Minibinder substitutions against a putative pterin-4-alpha-carbinolamine dehydratase

Target, from an Actinomycetota bacterium: MRYTPLDDEAARALPQLADWNIGDGSISREFQLRSFAVIADFVRDVISASDRLDHHPDIDIRYPNRVFIRVTTHAVGGLSTHDVELATEIDSISRRV

Starting binder, 86 residues: GEEEEEDEENYFRIRFRFDGKPPLTFKLPRNSGLDQYYEFDEFLDEMLREMEERYGDIDEEFIEEFEELKKEFEEELKEYEEEKRQ

In silico complex, binder last:
């Protein structure tokens, strides 16, 4: 799969990433959800979207109500447009759960 | 070595943190080909097994919460299976 590289400064200008922390070639966000059951639904849907997009994040479940997500593209040594696509989908999932 | 690098290409990781306990790490296959509901059911089973084995002295209230979660997910799976039959 070909990746279109994206430097950190360009990523900071994207409105899709307004709620994400950007640095060191990665983007990250902590989601506070209303219960552990909702975290489980969220993680299930993130896994499904990651498989569909062929791009997978680091997921860190922090019981009882937080999950931390980090996304990067190792093939380019930083960010790519695939990171933005996945982050956008993860944000959408968080609004549906 | 090479086996470890191949594992990173074929798997991704989910970490679980419970206050006062060591973190747990689970490897899940990238693009498993399994339906999302069945893959996640397998992950929840593995998570419960690892918590029971690794966390030893775990709060019974937490275990009850986890079992309630599994019950709710099993109900979602049944609804999913009924929708597929149509």
């Amino acid at each position: 799969m070909r990746y279109t590289p994206l430097d950190d400064e360009a990523a900071r200008a994207l409105p899709q990433l307004a709620d994400w922390n950007i640095g060191d070639g990665s983007i990250s966000r902590e989601f506070q959800l209303r219960s552990f059951a909702v975290i489980a639904d969220f993680v299930r849907d993130v896994i499904s979207a990651s498989d569909r997009l062929d791009h997978h994040p680091d997921i860190d479940i922090r019981y009882p109500n937080r999950v931390f997500i980090r996304v990067t593209t190792h093939a380019v040594g930083g960010l790519s447009t695939h990171d933005v696509e996945l982050a956008t989908e993860i944000d959408s999932i968080s609004r549906r759960v | 070595g090479e086996e470890e690098e191949e594992d990173e290409e074929n798997y991704f990781r989910i970490r679980f943190r419970f206050d006062g306990k060591p973190p747990l790490t689970f490897k899940l296959p990238r693009n498993s080909g399994l339906d999302q509901y069945y893959e996640f059911d397998e992950f929840l089973d593995e998570m419960l097994r690892e918590m029971e084995e690794r966390y030893g002295d775990i709060d019974e209230e937490f275990i009850e919460e986890f079992e309630e979660l599994k019950k709710e997910f099993e109900e979602e799976l049944k609804e999913y299976e009924e929708e597929k039959r149509q």

The site on the target comprised a helical face (F36, A37, A40, D41, V43, R44, I47, S48, D51), a loop (D54, H56, P57), a strand from D58 to R62, and the adjoining Y63. The binder paired its first strand with that strand and laid its second and third helices against the helical face. All structures and binding outcomes here were computed, and none was measured. Substitutions always refer to the binder.

1. R30K+E76S. R30 rested against target H56, and E76 formed a salt bridge with target R44, close to the like-charged D41. The modelled interface deteriorated. K30 still reached H56, but S76 made no lasting contact, so the missing salt bridge was the likelier cause.

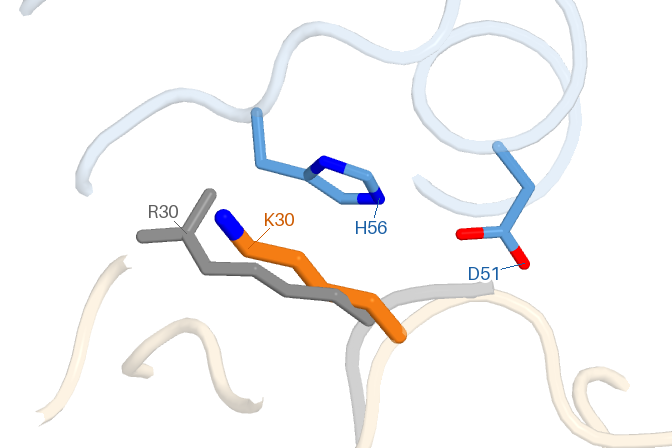
R30K near target D51 and H56, with the old side chain gray, the new one orange and target residues blue. These views use one predicted model apiece and draw its polar contacts as dashes; the discussion ignores those that don't recur across predictions.

2. F16H+Q36N+E65Q. F16 touched target F36, I61 and Y63, while Q36 and E65 hydrogen-bonded to target S48 and Y63, respectively. The calculation strongly disfavored this mutant. No reliable pose emerged, though a polar histidine plausibly suited the hydrophobic patch poorly.

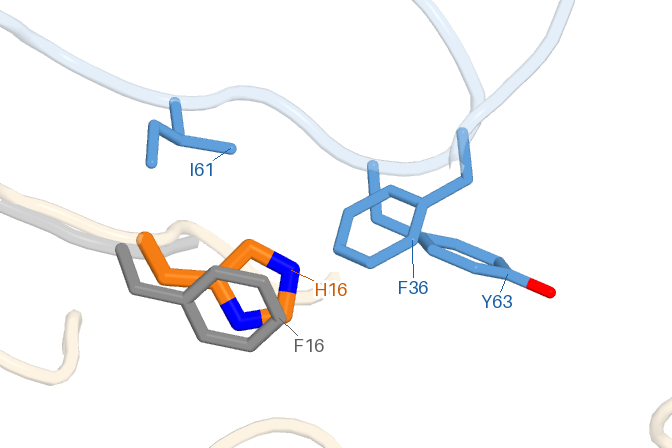
F16H with target F36, I61 and Y63.

3. F12L+P29F. F12 lay against target I47 and H56, and P29 grazed target D51. The pair was predicted to weaken binding. L12 kept both partners and added target P57 and I59, while F29 had no stable contact. Binder N31 lost its hydrogen bonds to target D51 and D54, which may have outweighed the gains.

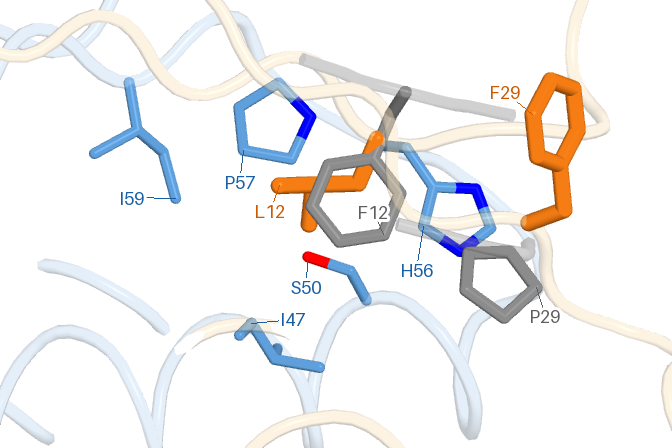
F12L+P29F with target I47, S50, H56, P57 and I59.

4. F18I+R30F+Y37H. The original residues contacted target Y63, H56 and R44, in that order. Predicted binding was essentially unchanged, and the starting design remained the running best. I18 and F30 kept their partners, suggesting that position 30 needed no charge. H37 let go of R44, perhaps offset by extra packing from binder F40 and F73.

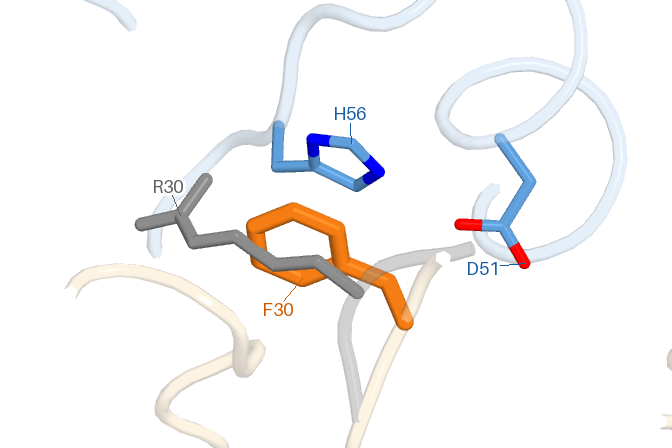
R30F with target D51 and H56.

5. F18A+Q36H+E76N. F18 leaned on target Y63, Q36 hydrogen-bonded to target S48, and E76 paired with target R44. The modelled interface deteriorated sharply. A18 still touched Y63 and H36 bonded to target D51 instead, but N76 disengaged. Losing both the salt bridge and an aromatic ring probably contributed.

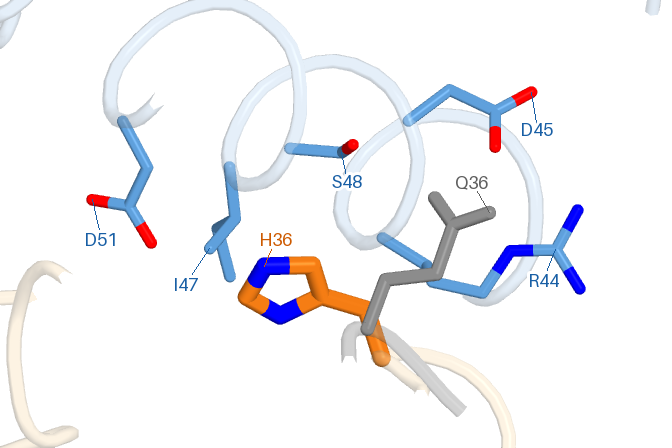
Q36H with target R44, D45, I47, S48 and D51.

6. R15F+M47W. R15 made backbone hydrogen bonds to target I59 and I61 and lay against D60, while M47 brushed target F36 and I61. This mutant was heavily disfavored by the calculation and could not be placed with confidence. Tryptophan may have crowded the interface, or phenylalanine may have been a poor neighbor for the acidic D60.

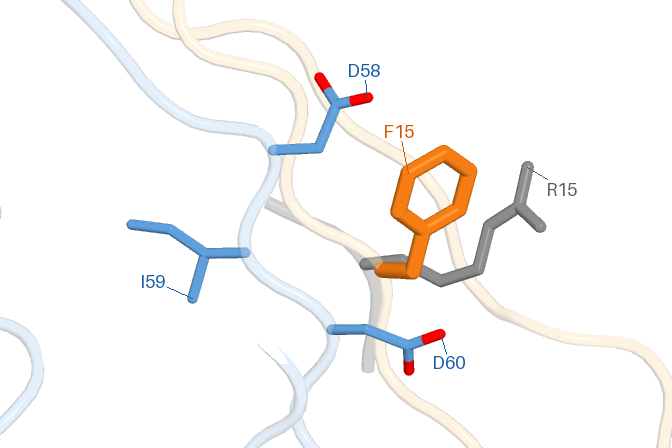
R15F with target D58, I59 and D60.

7. E8R+R30K. E8 had no persistent target contact, and R30 touched target H56. The substitutions were predicted to strengthen binding, and this mutant became the running best. R8 just reached target H74, K30 stayed on H56, and binder F40 replaced I14 against target I47. These small changes explained little, although extra positive charge might have suited the acidic target strand.

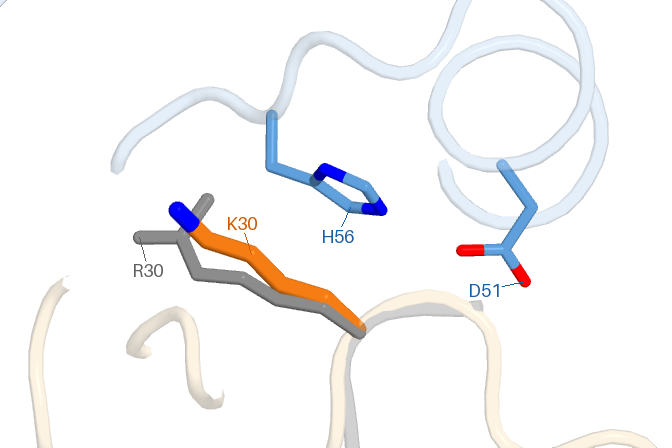
R30K with target D51 and H56.

8. F12M+F16I+F62Q. F12 contacted target I47 and H56, F16 touched target F36, I61 and Y63, and F62 also met Y63. The modelled interface deteriorated greatly, and the pose shifted. M12 spread to target P57 and I59, but I16 kept only I61 and Q62 lost contact. Removing neighboring aromatics together probably left the F36 and Y63 patch poorly covered.

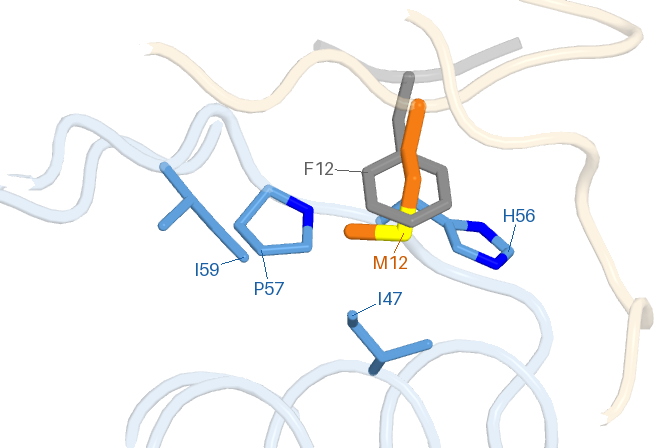
F12M with target I47, H56, P57 and I59.

9. E65L+E76W. E65 hydrogen-bonded to target Y63, and E76 formed the salt bridge to target R44. The calculation disfavored the pair. In a shifted pose, L65 had no steady partner, W76 met target A37, and binder F16 left target F36 and Y63. The glutamates may have helped set the third helix in place.

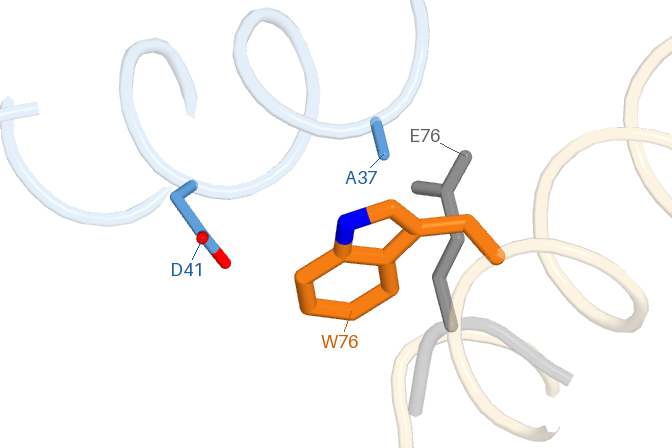
E76W with target A37 and D41, the old binder laid onto the new pose.

10. N31G+S32V+L34Y. N31 hydrogen-bonded to target D54 and, through its backbone, to D51. S32 and L34 had no regular partners. The modelled interface held about level, so the running best stayed. The backbones of G31 and V32 both bonded to D51, and Y34 met target R52, possibly compensating for the lost D54 bond.

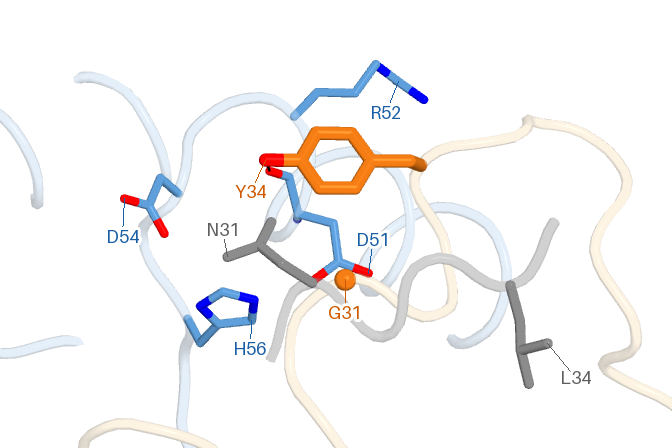
N31G and L34Y with target D51, R52, D54 and H56.

11. R15G+F16P+E65W. R15 paired with target I59 and I61, F16 covered target F36, I61 and Y63, and E65 bonded to Y63. These substitutions were predicted to weaken binding severely, and no dependable pose was found. Glycine and proline are poor strand formers, so together they probably disrupted the pairing.

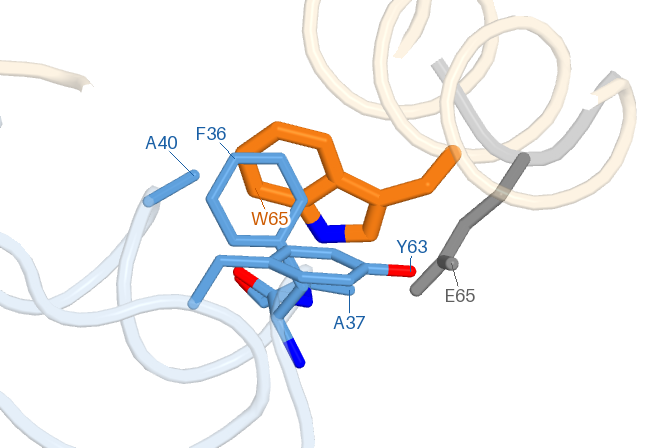
E65W with target F36, A37, A40 and Y63, the mutant laid onto the earlier pose.

12. F12S+R15F+E65Y. F12 sat against target I47 and H56, R15 lay along target I59 to I61, and E65 bonded to target Y63. The calculation strongly disfavored the combination, and the pose moved. S12 bonded to the backbone of target P57, F15 preserved the strand hydrogen bonds, and Y65 had no stable contact. Lost hydrophobic packing, including that of binder I14 against target I59 and I61, was a likely cause.

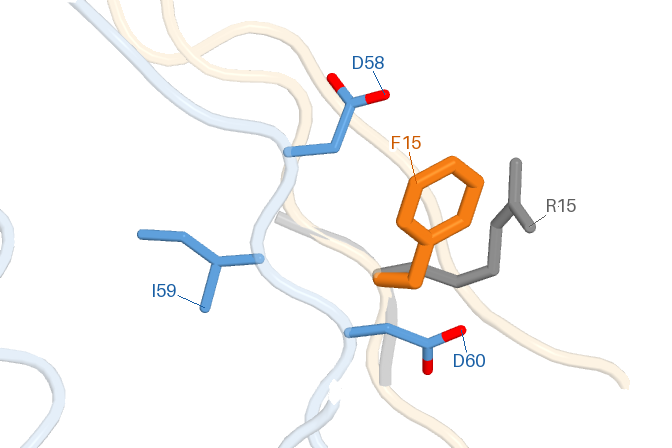
R15F with target D58, I59 and D60.

13. F16I+S32V+E72H. F16 touched target F36, I61 and Y63, whereas S32 and E72 had no lasting contacts. The modelled interface improved, making this the running best. I16 touched only I61, but binder M47 and F62 moved onto target F36. V32 grazed target D51, and H72 hydrogen-bonded to target D41. Replacing an acid near D41 plausibly helped, and the retained F62 may have made I16 more acceptable than in mutant 8. No single substitution could be credited.

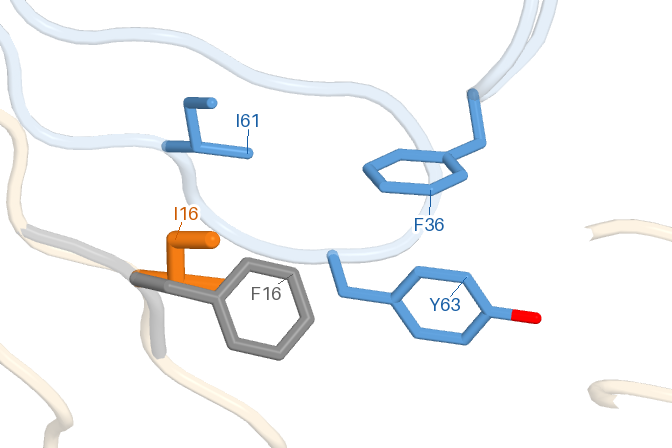
F16I with target F36, I61 and Y63.

14. F12M+F66L. F12 contacted target I47 and H56, while F66 no longer had a steady target partner. The pair was predicted to weaken binding. M12 added target P57 and I59, and L66 skimmed target F36. The contacts did not explain the decline, though a flexible methionine may have fitted less well than a rigid ring.

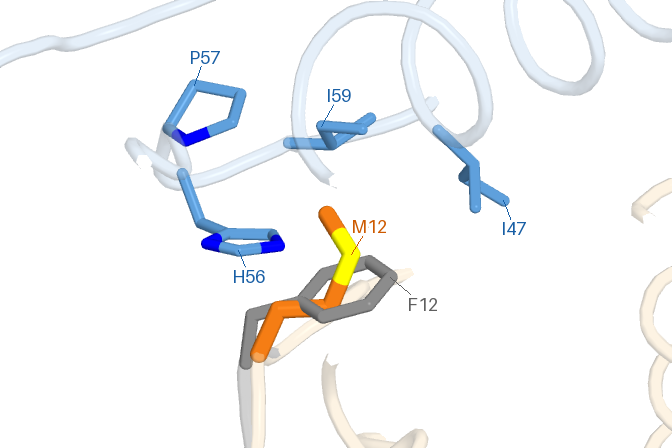
F12M with target I47, H56, P57 and I59.

15. F12M+L69F. F12 met target I47 and H56, and L69 nestled against target F36, A37 and A40. The modelled interface deteriorated markedly. M12 added target P57, F69 traded F36 for D41, and binder F73 lost target A40 and D41. The ring at 69 was probably too bulky for this close approach between helices.

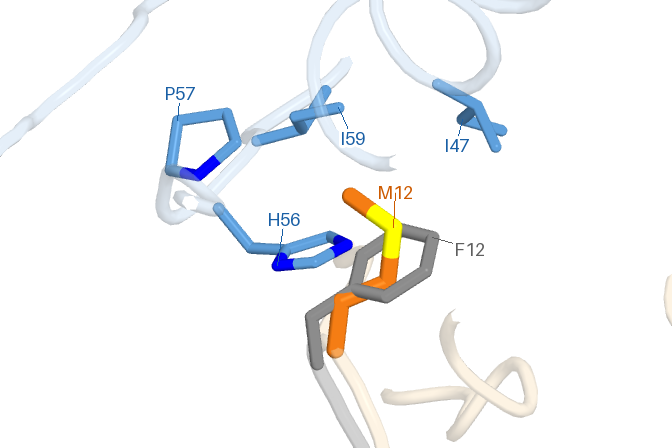
F12M with target I47, H56 and P57, and nearby I59.

16. F12N+E76Q. F12 rested on target I47 and H56, and E76 was salt-bridged to target R44. This mutant was strongly disfavored by the calculation. N12 kept only I47, Q76 hydrogen-bonded to target D41 and R44, and binder R13 lost its bonds to target D58 and I59. A small polar residue at 12 likely loosened that end of the strand, and neutral bonds may not have replaced the salt bridge.

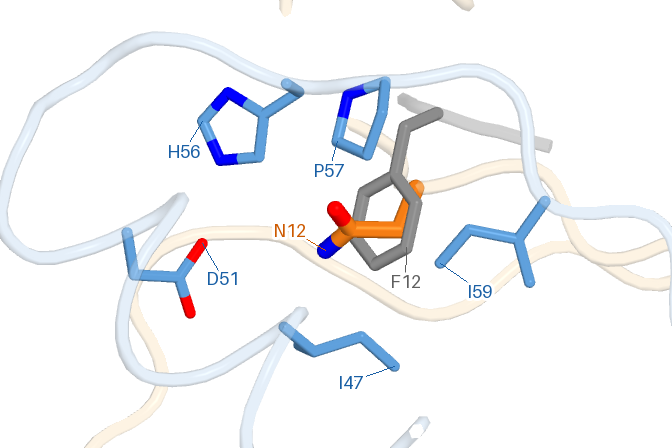
F12N with target I47, D51, H56, P57 and I59.

17. L28P+E65I. L28 lightly touched target I47, while E65 lay against target F36 and bonded to Y63. Predicted binding weakened drastically, and the pose was uncertain. Proline may have broken the binder's second strand, and isoleucine could not supply the hydrogen bond.

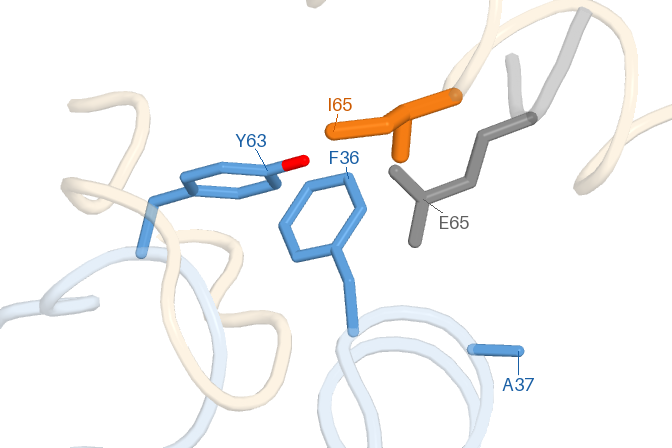
E65I with target F36, A37 and Y63, the mutant laid onto the earlier pose.

18. Y55F+L69F+R85N. Of the original residues, only L69 consistently touched the target, at F36, A37 and A40. The modelled interface deteriorated substantially. F69 kept those partners, and F55 and N85 gained none. Binder M47 lost target F36, and F73 again lost target A40 and D41, supporting the inference of crowding at 69.

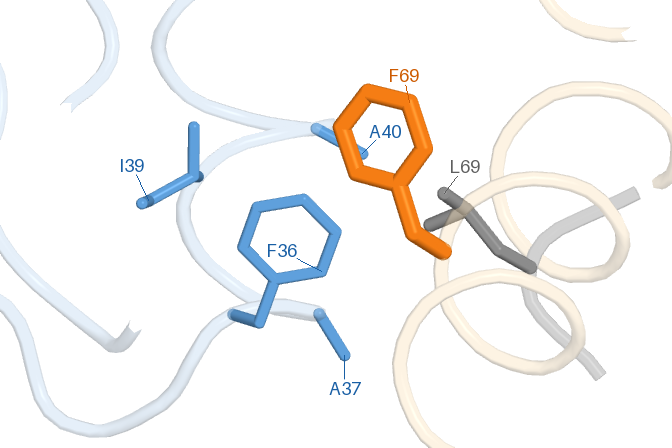
L69F with target F36, A37, I39 and A40.

The best design overall was mutant 13, which carried E8R+F16I+R30K+S32V+E72H relative to the start and had a confidently predicted interface.

Final binder: GEEEEEDRENYFRIRIRFDGKPPLTFKLPKNVGLDQYYEFDEFLDEMLREMEERYGDIDEEFIEEFEELKKHFEEELKEYEEEKRQ

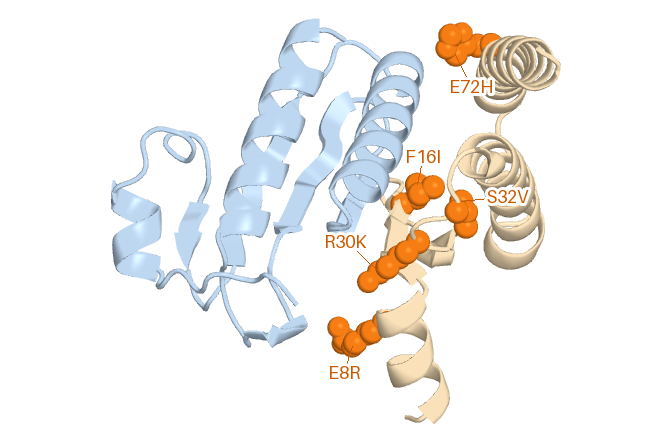
The final complex, with the target pale blue, the binder pale orange and the changed side chains as orange spheres.

The predictions favored an intact binder strand at positions 13 to 17, paired with target I59 to Y63, with arginines beside the acidic D58 and D60. They favored hydrophobic cover from F12 on target I47 and H56, I14 and I16 on target I61, M47 and F62 on target F36, and F40 and F73 on the helical face. Leucine suited position 69, opposite target A37 and A40. The preferred polar contacts were E65 to target Y63, H72 to target D41, and E76 to target R44. The binder loop at 30 to 32 appeared more tolerant.

The calculation disfavored mutants with proline in a strand, phenylalanine at 69, or any tested replacement of F12, R15, Q36, E65 or E76. Because substitutions always came in groups, these position preferences remained inferences.